# Substitutions in a minibinder against a bacterial CYTH domain-containing protein

The starting design was a 76-residue minibinder modeled against a bacterial CYTH domain-containing protein. Its third helix made most of the contacts, resting on a target helix and two loops, with support from its first helix and the loop near its C-terminus. All structures and binding outcomes here are computed predictions, and none was measured.

Target sequence: MAFEREIKLRFDTAEEARAKILALGATPLHGRRLQEDALLDTEDEMLRRQRSTLRVRSEGGKSLLTFKGPALPGLVKIREEYETVVADGAALLTILEQLGLHIWFRYEKYREEFSADDVVMAVDETPVGTFIELEGGEAAIHATARALGKSPADYITDSYRFLYLQHRDANGLAGHDMVFAGLPTEAPGAKVGRVDA

Starting design: GLTITPKQMERLWSRVQILSIQDDIEGLEGLIEELKRAVPKMSEESAGYLDYVIAYIQQFLKWLRKLKWQGKSWYD

In silico complex, binder last:
Amino acid sequence: MAFEREIKLRFDTAEEARAKILALGATPLHGRRLQEDALLDTEDEMLRRQRSTLRVRSEGGKSLLTFKGPALPGLVKIREEYETVVADGAALLTILEQLGLHIWFRYEKYREEFSADDVVMAVDETPVGTFIELEGGEAAIHATARALGKSPADYITDSYRFLYLQHRDANGLAGHDMVFAGLPTEAPGAKVGRVDA
Amino acid sequence: GLTITPKQMERLWSRVQILSIQDDIEGLEGLIEELKRAVPKMSEESAGYLDYVIAYIQQFLKWLRKLKWQGKSWYD
């Protein structure tokens, strides 16, 4: 059984976030790339009712299938996670469709990853802002957040979907998915454009 | 002053996690008091680590009290 521990920390720009990570002596792990994510569920929302997630991610020419169980209590998001690389993501989506699993939410972001000690640090540029995600051991997450100049009050455990929906509602937008489409730039903090139904 | 090792910090965070999962408010409040008594005895660096743990517990209790006021469970 594999448990993932993670938090999000908000930053003004990817350049600021990256500079702070490098100042900690972190080593580049994976270069900046576009991640395109699809969340899948049954028509009667079986996974959402169980507070679980099934995701197909496309990045850098490969696809990943991820399952996440319900989050444990706390200011650090802890979920059971299983993930594997899939050679043909389009075929995977077709198979899942035949099994009654349909895409119900899509989101995009750019991610660049670094590692230090027992933590992976990801700089995420999203339609709703710039974040660093910390994933790793409990103590390492807290030590790294502190070294980045953050406090426990700054921890975000909300999903990008939840953050997008809050952003959308606060700005009177109507777009279903968190995607860059309709935006003039890929700059951090760009608002998510929406096409009303 | 005294120093706290990485292994001791791991054990401390584990105690915090266990008490948090158990919804043990009294245990968490007691741990804050234990840490507050320890902080003056520590080196400046170690005191900073313990102060961060105290801040975490205080933030968690604030979050938990907000959930209970709303009639929700942190399991939901």
């Amino acid at each position: 059984m594999a448990f993932e521990r993670e938090i999000k920390l908000r930053f003004d720009t990817a350049e600021e976030a990256r500079a702070k990570i490098l100042a900690l002596g972190a080593t580049p792990l994976h270069g900046r790339r576009l991640q395109e994510d699809a969340l899948l569920d049954t028509e009667d929302e079986m996974l959402r009712r169980q507070r679980s997630t099934l995701r197909v991610r496309s990045e850098g020419g490969k696809s990943l299938l991820t399952f996440k169980g319900p989050a444990l209590p706390g200011l650090v998001k802890i979920r059971e996670e299983y993930e594997t690389v899939v050679a043909d993501g389009a075929a995977l989506l077709t198979i899942l469709e035949q099994l009654g699993l349909h895409i119900w939410f899509r989101y995009e972001k750019y991610r660049e990853e670094f590692s230090a000690d027992d933590v992976v640090m990801a700089v995420d540029e999203t339609p709703v802002g710039t974040f660093i995600e910390l994933e790793g051991g409990e103590a390492a997450i807290h030590a790294t957040a502190r070294a980045l100049g953050k406090s426990p009050a700054d921890y975000i455990t909300d999903s990008y979907r939840f953050l997008y929906l809050q952003h959308r509602d606060a700005n009177g937008l109507a777009g279903h998915d968190m995607v860059f489409a309709g935006l003039p730039t890929e700059a951090p903090g760009a608002k998510v454009g929406r096409v009303d139904a | 002053g005294l120093t706290i090792t990485p292994k001791q910090m791991e054990r401390l965070w584990s105690r915090v996690q266990i008490l948090s999962i158990q919804d043990d408010i009294e245990g968490l409040e007691g741990l804050i008091e234990e840490l507050k008594r320890a902080v003056p005895k520590m080196s400046e660096e170690s005191a900073g680590y313990l102060d961060y743990v105290i801040a975490y517990i205080q933030q968690f209790l604030k979050w938990l009290r907000k959930l209970k006021w709303q009639g929700k469970s942190w399991y939901d």

The binder's Tyr52 and Tyr56 sat at the center of the interface, against the target's His142 and Pro152. To one side, binder Trp13 and Tyr49 met the target helix carrying Ala139, His142 and Arg146. To the other, binder Gln59, Phe60, Trp63 and Trp74 lined the target loop from Pro73 to Leu75. Each design was made from and compared with the baseline, meaning the best design so far, initially the starting one.

Design 1. Q59W replaced a helix 3 glutamine that lay against the target's Leu75, Pro152 and Ala153. Predicted binding was far weaker. The variant could not be placed reliably on the target, so its contacts were unknown, but an indole ring may have been too bulky to fit between the two target loops.

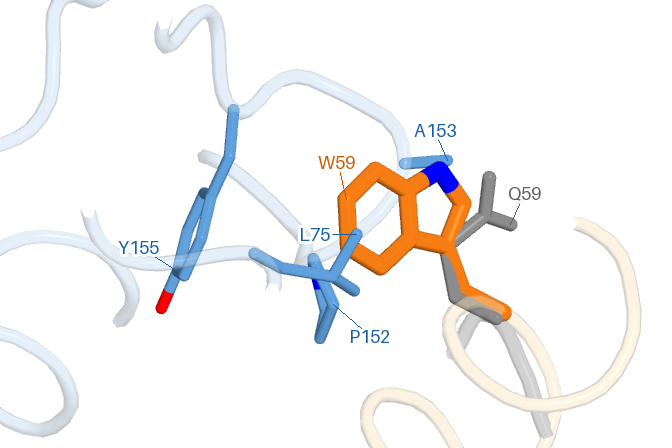
Q59W overlaid on the baseline pose, with the old side chain gray, the new one orange, and target Leu75, Pro152, Ala153 and Tyr155 blue. Throughout, dashed lines are the polar contacts of just the one model drawn; the discussion ignores those that don't recur across predictions.

Design 2. F60H changed the helix 3 phenylalanine that covered target Gly74 and Leu75. Computed binding went down sharply, and no dependable pose emerged. Histidine is smaller and more polar, which probably made it a poor partner for the leucine.

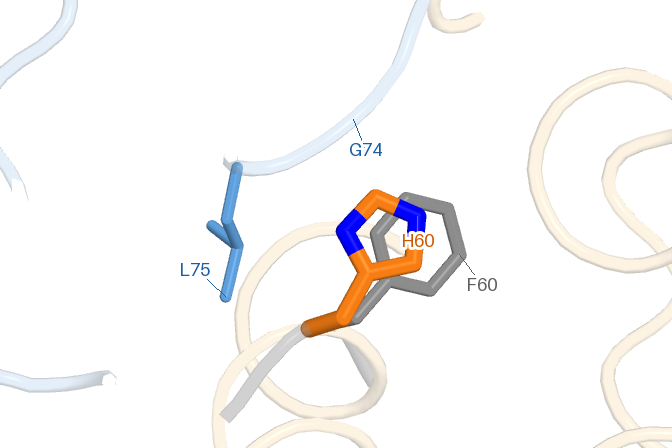
F60H overlaid on the baseline pose beside target Gly74 and Leu75.

Design 3. Y52L came with Y75R. Binder Tyr52 had contacted target His142, Arg146, Ser151 and Pro152 and hydrogen-bonded to Tyr155 and the Lys150 backbone, while Tyr75, in the binder's terminal loop, only grazed target Arg51. The pair ranked far worse, with its placement uncertain. Loss of the well-surrounded ring at 52 was the likelier cause, though the substitutions were not separated.

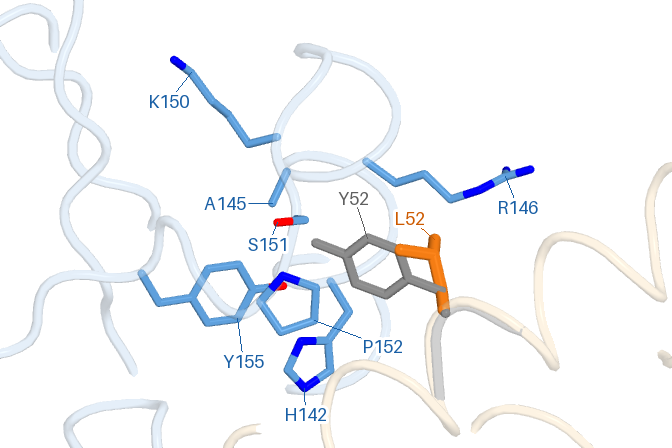
Y52L on the baseline pose, with target residues including His142, Arg146, Pro152 and Tyr155.

Design 4. Y56I put isoleucine in place of the helix 3 tyrosine nestled among target Leu75, His142, Pro152 and Tyr155. Predicted affinity was much lower. The model gave no trustworthy arrangement, but a short, branched side chain presumably could not span those residues as the ring had.

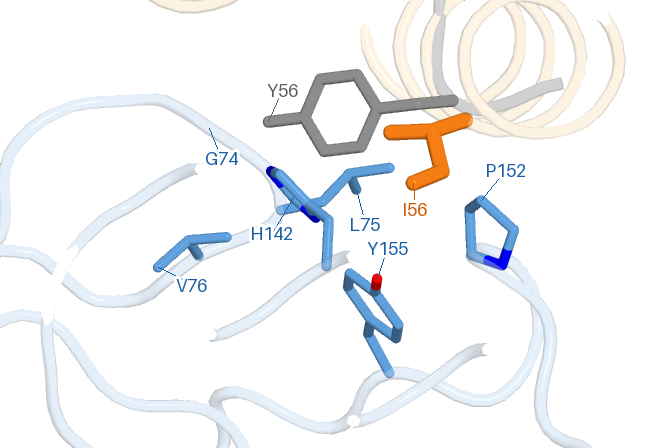
Y56I on the baseline pose near target Leu75, His142, Pro152 and Tyr155.

Design 5. Y52A and F60M replaced two binder rings, the first lying by target His142, Arg146 and Pro152, the second over Gly74 and Leu75. This design was expected to be a far weaker binder, and its pose was unresolved. Alanine fills little space and methionine lacks a flat face, so either change could have loosened the packing.

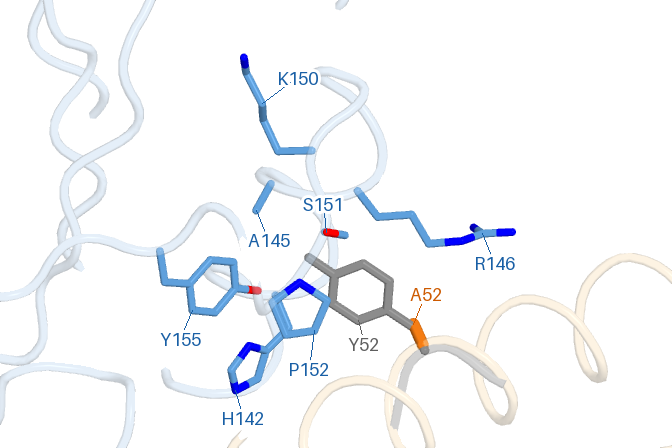
Y52A on the baseline pose near target His142, Arg146, Pro152 and Tyr155.

Design 6. Y75D placed an acidic residue in the binder's terminal loop, where tyrosine had brushed target Arg51. It ranked worse and could not be positioned with confidence. Aspartate can pair with arginine, and the original contact was marginal, so the contacts did not explain the decline.

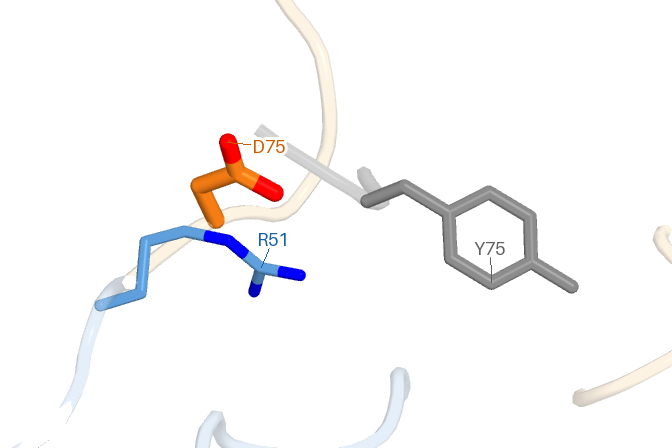
Y75D on the baseline pose beside target Arg51.

Design 7. A55S added a hydroxyl to the helix 3 alanine resting on target Pro152. Computed binding went down steeply, leaving no reliable model of the complex. A polar group may have been costly to bury against the proline ring, and serine also favors a helix less than alanine does.

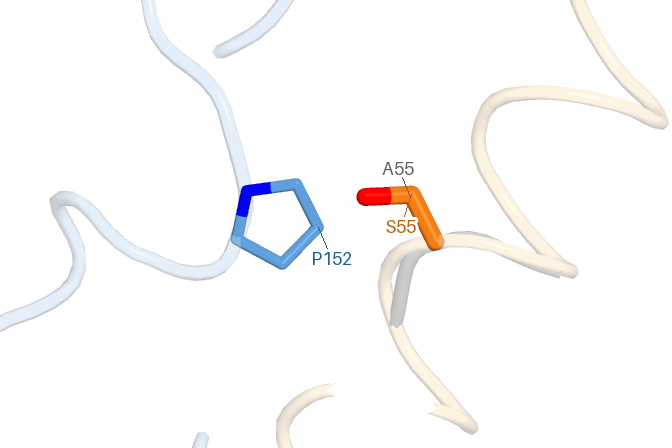
A55S on the baseline pose next to target Pro152.

Design 8. Q59M was paired with D76Y. The glutamine had touched target Leu75, Pro152 and Ala153, whereas the binder's last residue, Asp76, scarcely reached target Arg51. Predicted binding was much weaker, and the new contacts could not be established. Either a long methionine or a bulky terminal tyrosine might have been hard to accommodate.

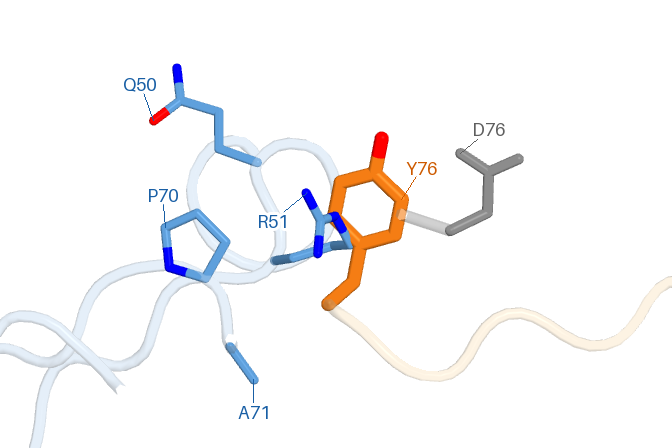
D76Y on the baseline pose near target Gln50, Arg51, Pro70 and Ala71.

Design 9. Y56L and F60Y altered two binder residues that shared target Leu75, with Tyr56 also reaching His142, Pro152 and Tyr155, and Phe60 reaching Gly74. The combination ranked far worse and had no convincing pose. Removing the ring at 56 could have accounted for this, although the added hydroxyl at 60 may also have interfered.

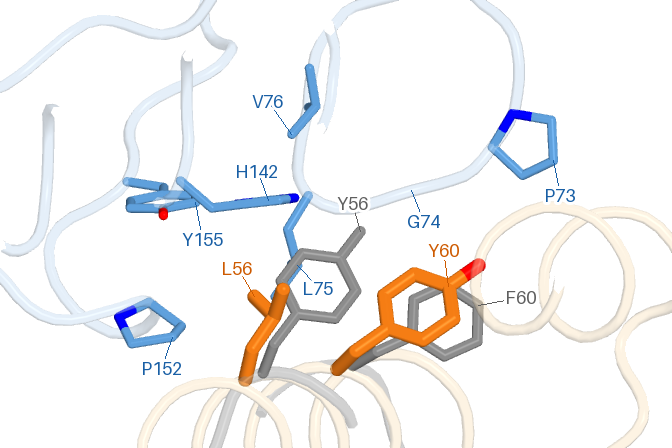
Y56L and F60Y on the baseline pose near target Gly74, Leu75, His142 and Pro152.

Design 10. Q17M changed a helix 1 glutamine in light contact with target Ile78 and Glu138. Predicted affinity was far lower, and the binder's position became uncertain. So faint a contact hardly explained the size of the drop, though an amide may suit the surroundings of a glutamate better than methionine does.

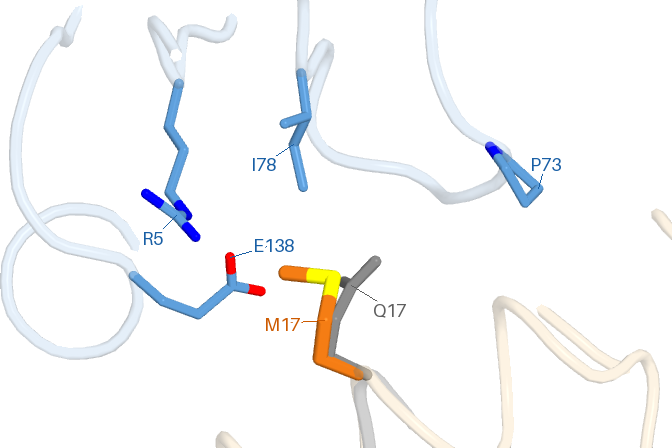
Q17M on the baseline pose near target Arg5, Pro73, Ile78 and Glu138.

Design 11. Y52F removed the hydroxyl from the binder tyrosine that hydrogen-bonded to target Tyr155 and the Lys150 backbone. Computed binding was essentially unchanged, and the baseline was kept. Phe52 lost both bonds but sat against target His142, Arg146, Ser151, Pro152 and Tyr155, suggesting that the ring supplied most of this position's value.

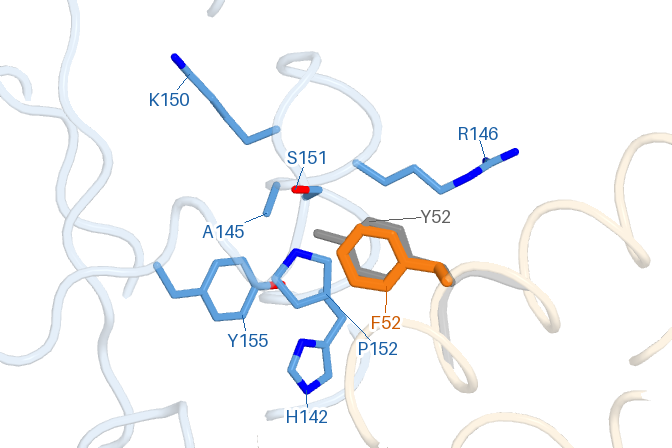
Y52F among target residues including His142, Arg146, Lys150, Pro152 and Tyr155.

Design 12. Y56R and F60W returned to the two binder rings on target Leu75, the first of which also met His142, Pro152 and Tyr155. The result was expected to be a much weaker binder, with no well-defined placement. Burying a charge at 56 or crowding the target loop with a larger ring at 60 were both plausible causes.

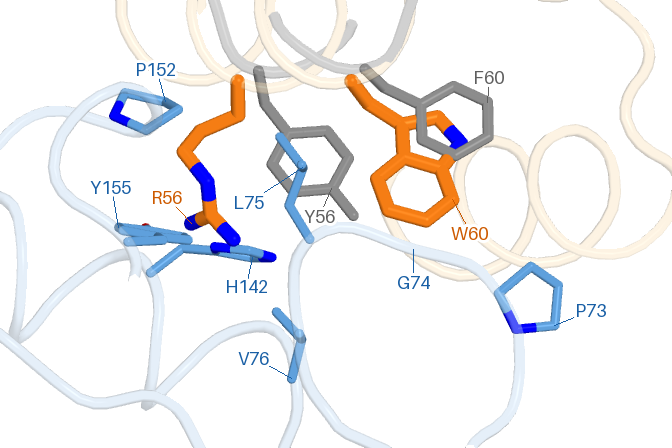
Y56R and F60W on the baseline pose near target Gly74, Leu75, His142 and Tyr155.

Design 13. G48E gave a side chain to a helix 3 glycine that just reached target Arg146. Computed binding went far down. With the pose unresolved, there was no evidence of a salt bridge to the arginine. Glutamate may have lacked room, but the contacts left the reason open.

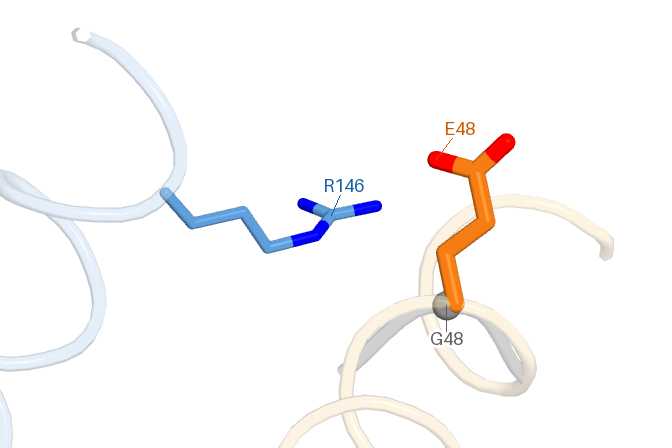
G48E on the baseline pose beside target Arg146.

Design 14. Q59V was combined with Y75K. Binder Gln59 had lain against target Leu75, Pro152 and Ala153, and Tyr75 had skimmed target Arg51. Predicted binding was far stronger, and this design became the baseline. Val59 kept the same three partners and Lys75 still only grazed the arginine, while binder Tyr52 lost its hydrogen bond to the target's Lys150 backbone. Compact, nonpolar valine plausibly fitted this hydrophobic patch better than glutamine or the larger tryptophan and methionine, but neither substitution was tested alone, so the gain belonged to the pair.

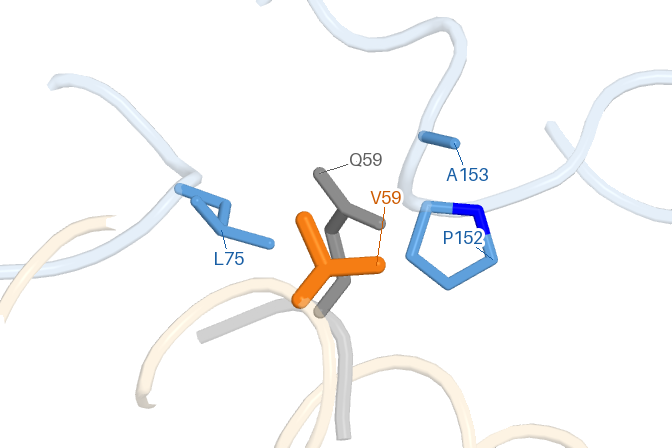
Q59V with target Leu75, Pro152 and Ala153.

Design 15. D23E lengthened an acidic binder loop residue that had no persistent contact with the target. Predicted affinity was higher, and the substitution was carried forward. Glu23 rested on target Pro73, and binder Tyr52 regained its bond to the Lys150 backbone. Since the charge was unchanged, the reach of one extra methylene probably made the difference.

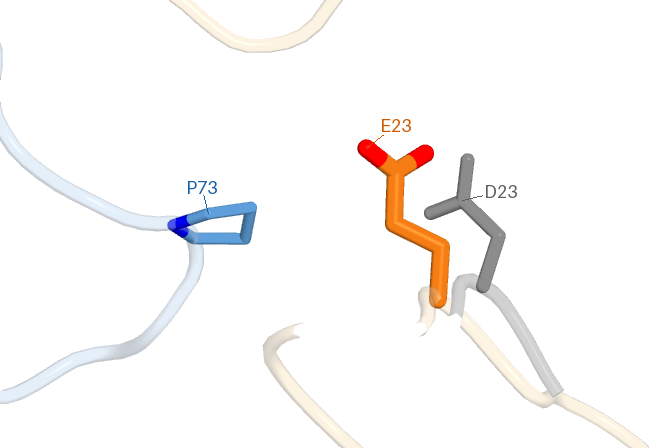
D23E beside target Pro73.

Design 16. W74I replaced the tryptophan in the binder's terminal loop, which in this baseline lay over target Leu72 and Pro73. The design ranked far worse. Ile74 retained only Pro73, and binder Phe60 lost its own contact with that proline. The broad indole seemed both to cover the target loop and to support the packing next to it.

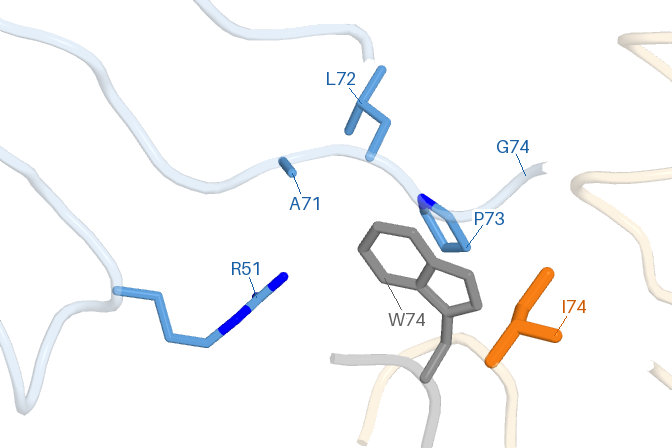
W74I near target Arg51, Leu72, Pro73 and Gly74.

Design 17. Y56F took the hydroxyl from binder Tyr56, which by now hydrogen-bonded to the backbone of target Leu75 as well as contacting Leu75, His142, Pro152 and Tyr155. Predicted affinity was much lower. Phe56 kept all four packing partners, but the hydrogen bond disappeared, as did the contact between binder Phe60 and target Pro73. Unlike the hydroxyl at 52, this one appeared important, perhaps because it held the target loop against the binder.

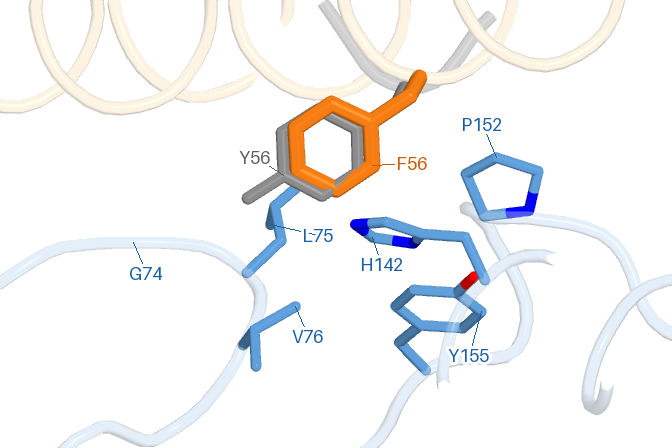
Y56F among target residues including Leu75, His142, Pro152 and Tyr155.

Design 18. W63R changed a helix 3 tryptophan that had touched target Leu75 at the start but had no lasting contact in the current baseline. Computed binding went up, and the substitution was kept. Arg63 lay along target Leu75 and hydrogen-bonded to the Ala153 backbone, while binder Trp74 traded its contact with target Leu72 for one with Gly74. Arginine likely suited the site because its aliphatic stem could pack while its polar tip reached a backbone carbonyl.

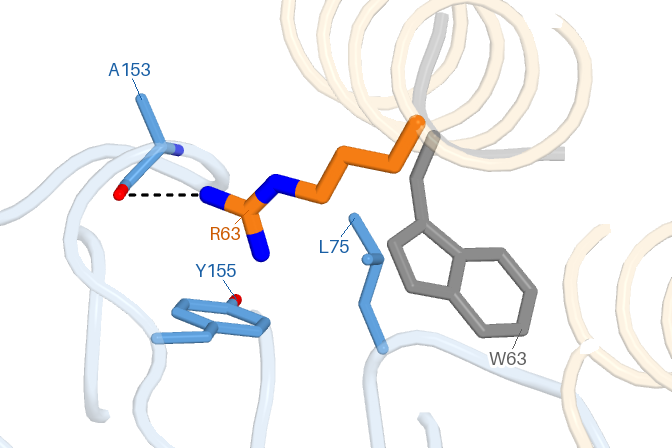
W63R with target Leu75, Ala153 and Tyr155.

Design 18 was the best overall. It carried D23E, Q59V, W63R and Y75K, ranked far better than the starting design, and had a confidently predicted interface. In that model, binder Gln17 also hydrogen-bonded to target Arg5, binder Ile21 touched target Leu72, and binder Lys75 lay against target Arg51, bonding to it through the lysine's backbone.

Final design: GLTITPKQMERLWSRVQILSIQEDIEGLEGLIEELKRAVPKMSEESAGYLDYVIAYIQVFLKRLRKLKWQGKSWKD

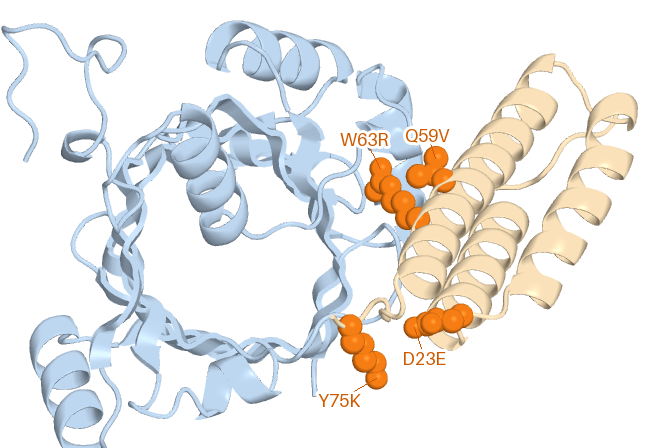
The whole final complex, with the target pale blue, the binder pale orange and the side chains that differ from the start as orange spheres.

The predictions favored a helix that bridged the target's Leu75 loop and the surface around His142, Pro152 and Tyr155. On the binder, this meant an aromatic ring at 52, either tyrosine or phenylalanine, tyrosine with its hydroxyl at 56, and phenylalanine at 60. Small nonpolar residues were preferred facing target Pro152: alanine at 55 and valine at 59, the latter seen only together with lysine at 75. Around that core, the models favored glutamine at 17, glutamate at 23, arginine at 63 and tryptophan at 74. Binder Trp13 and Tyr49 stayed in contact but were never varied.

Predicted binding was weaker in every design with a nonaromatic residue at 52, 56 or 74, a replacement for Phe60, or tryptophan or methionine at 59, though several of these carried a second substitution. The predictions also argued against methionine at 17, serine at 55, and the acidic residues tried at 48 and 75, even though each of those last two positions lay beside a target arginine.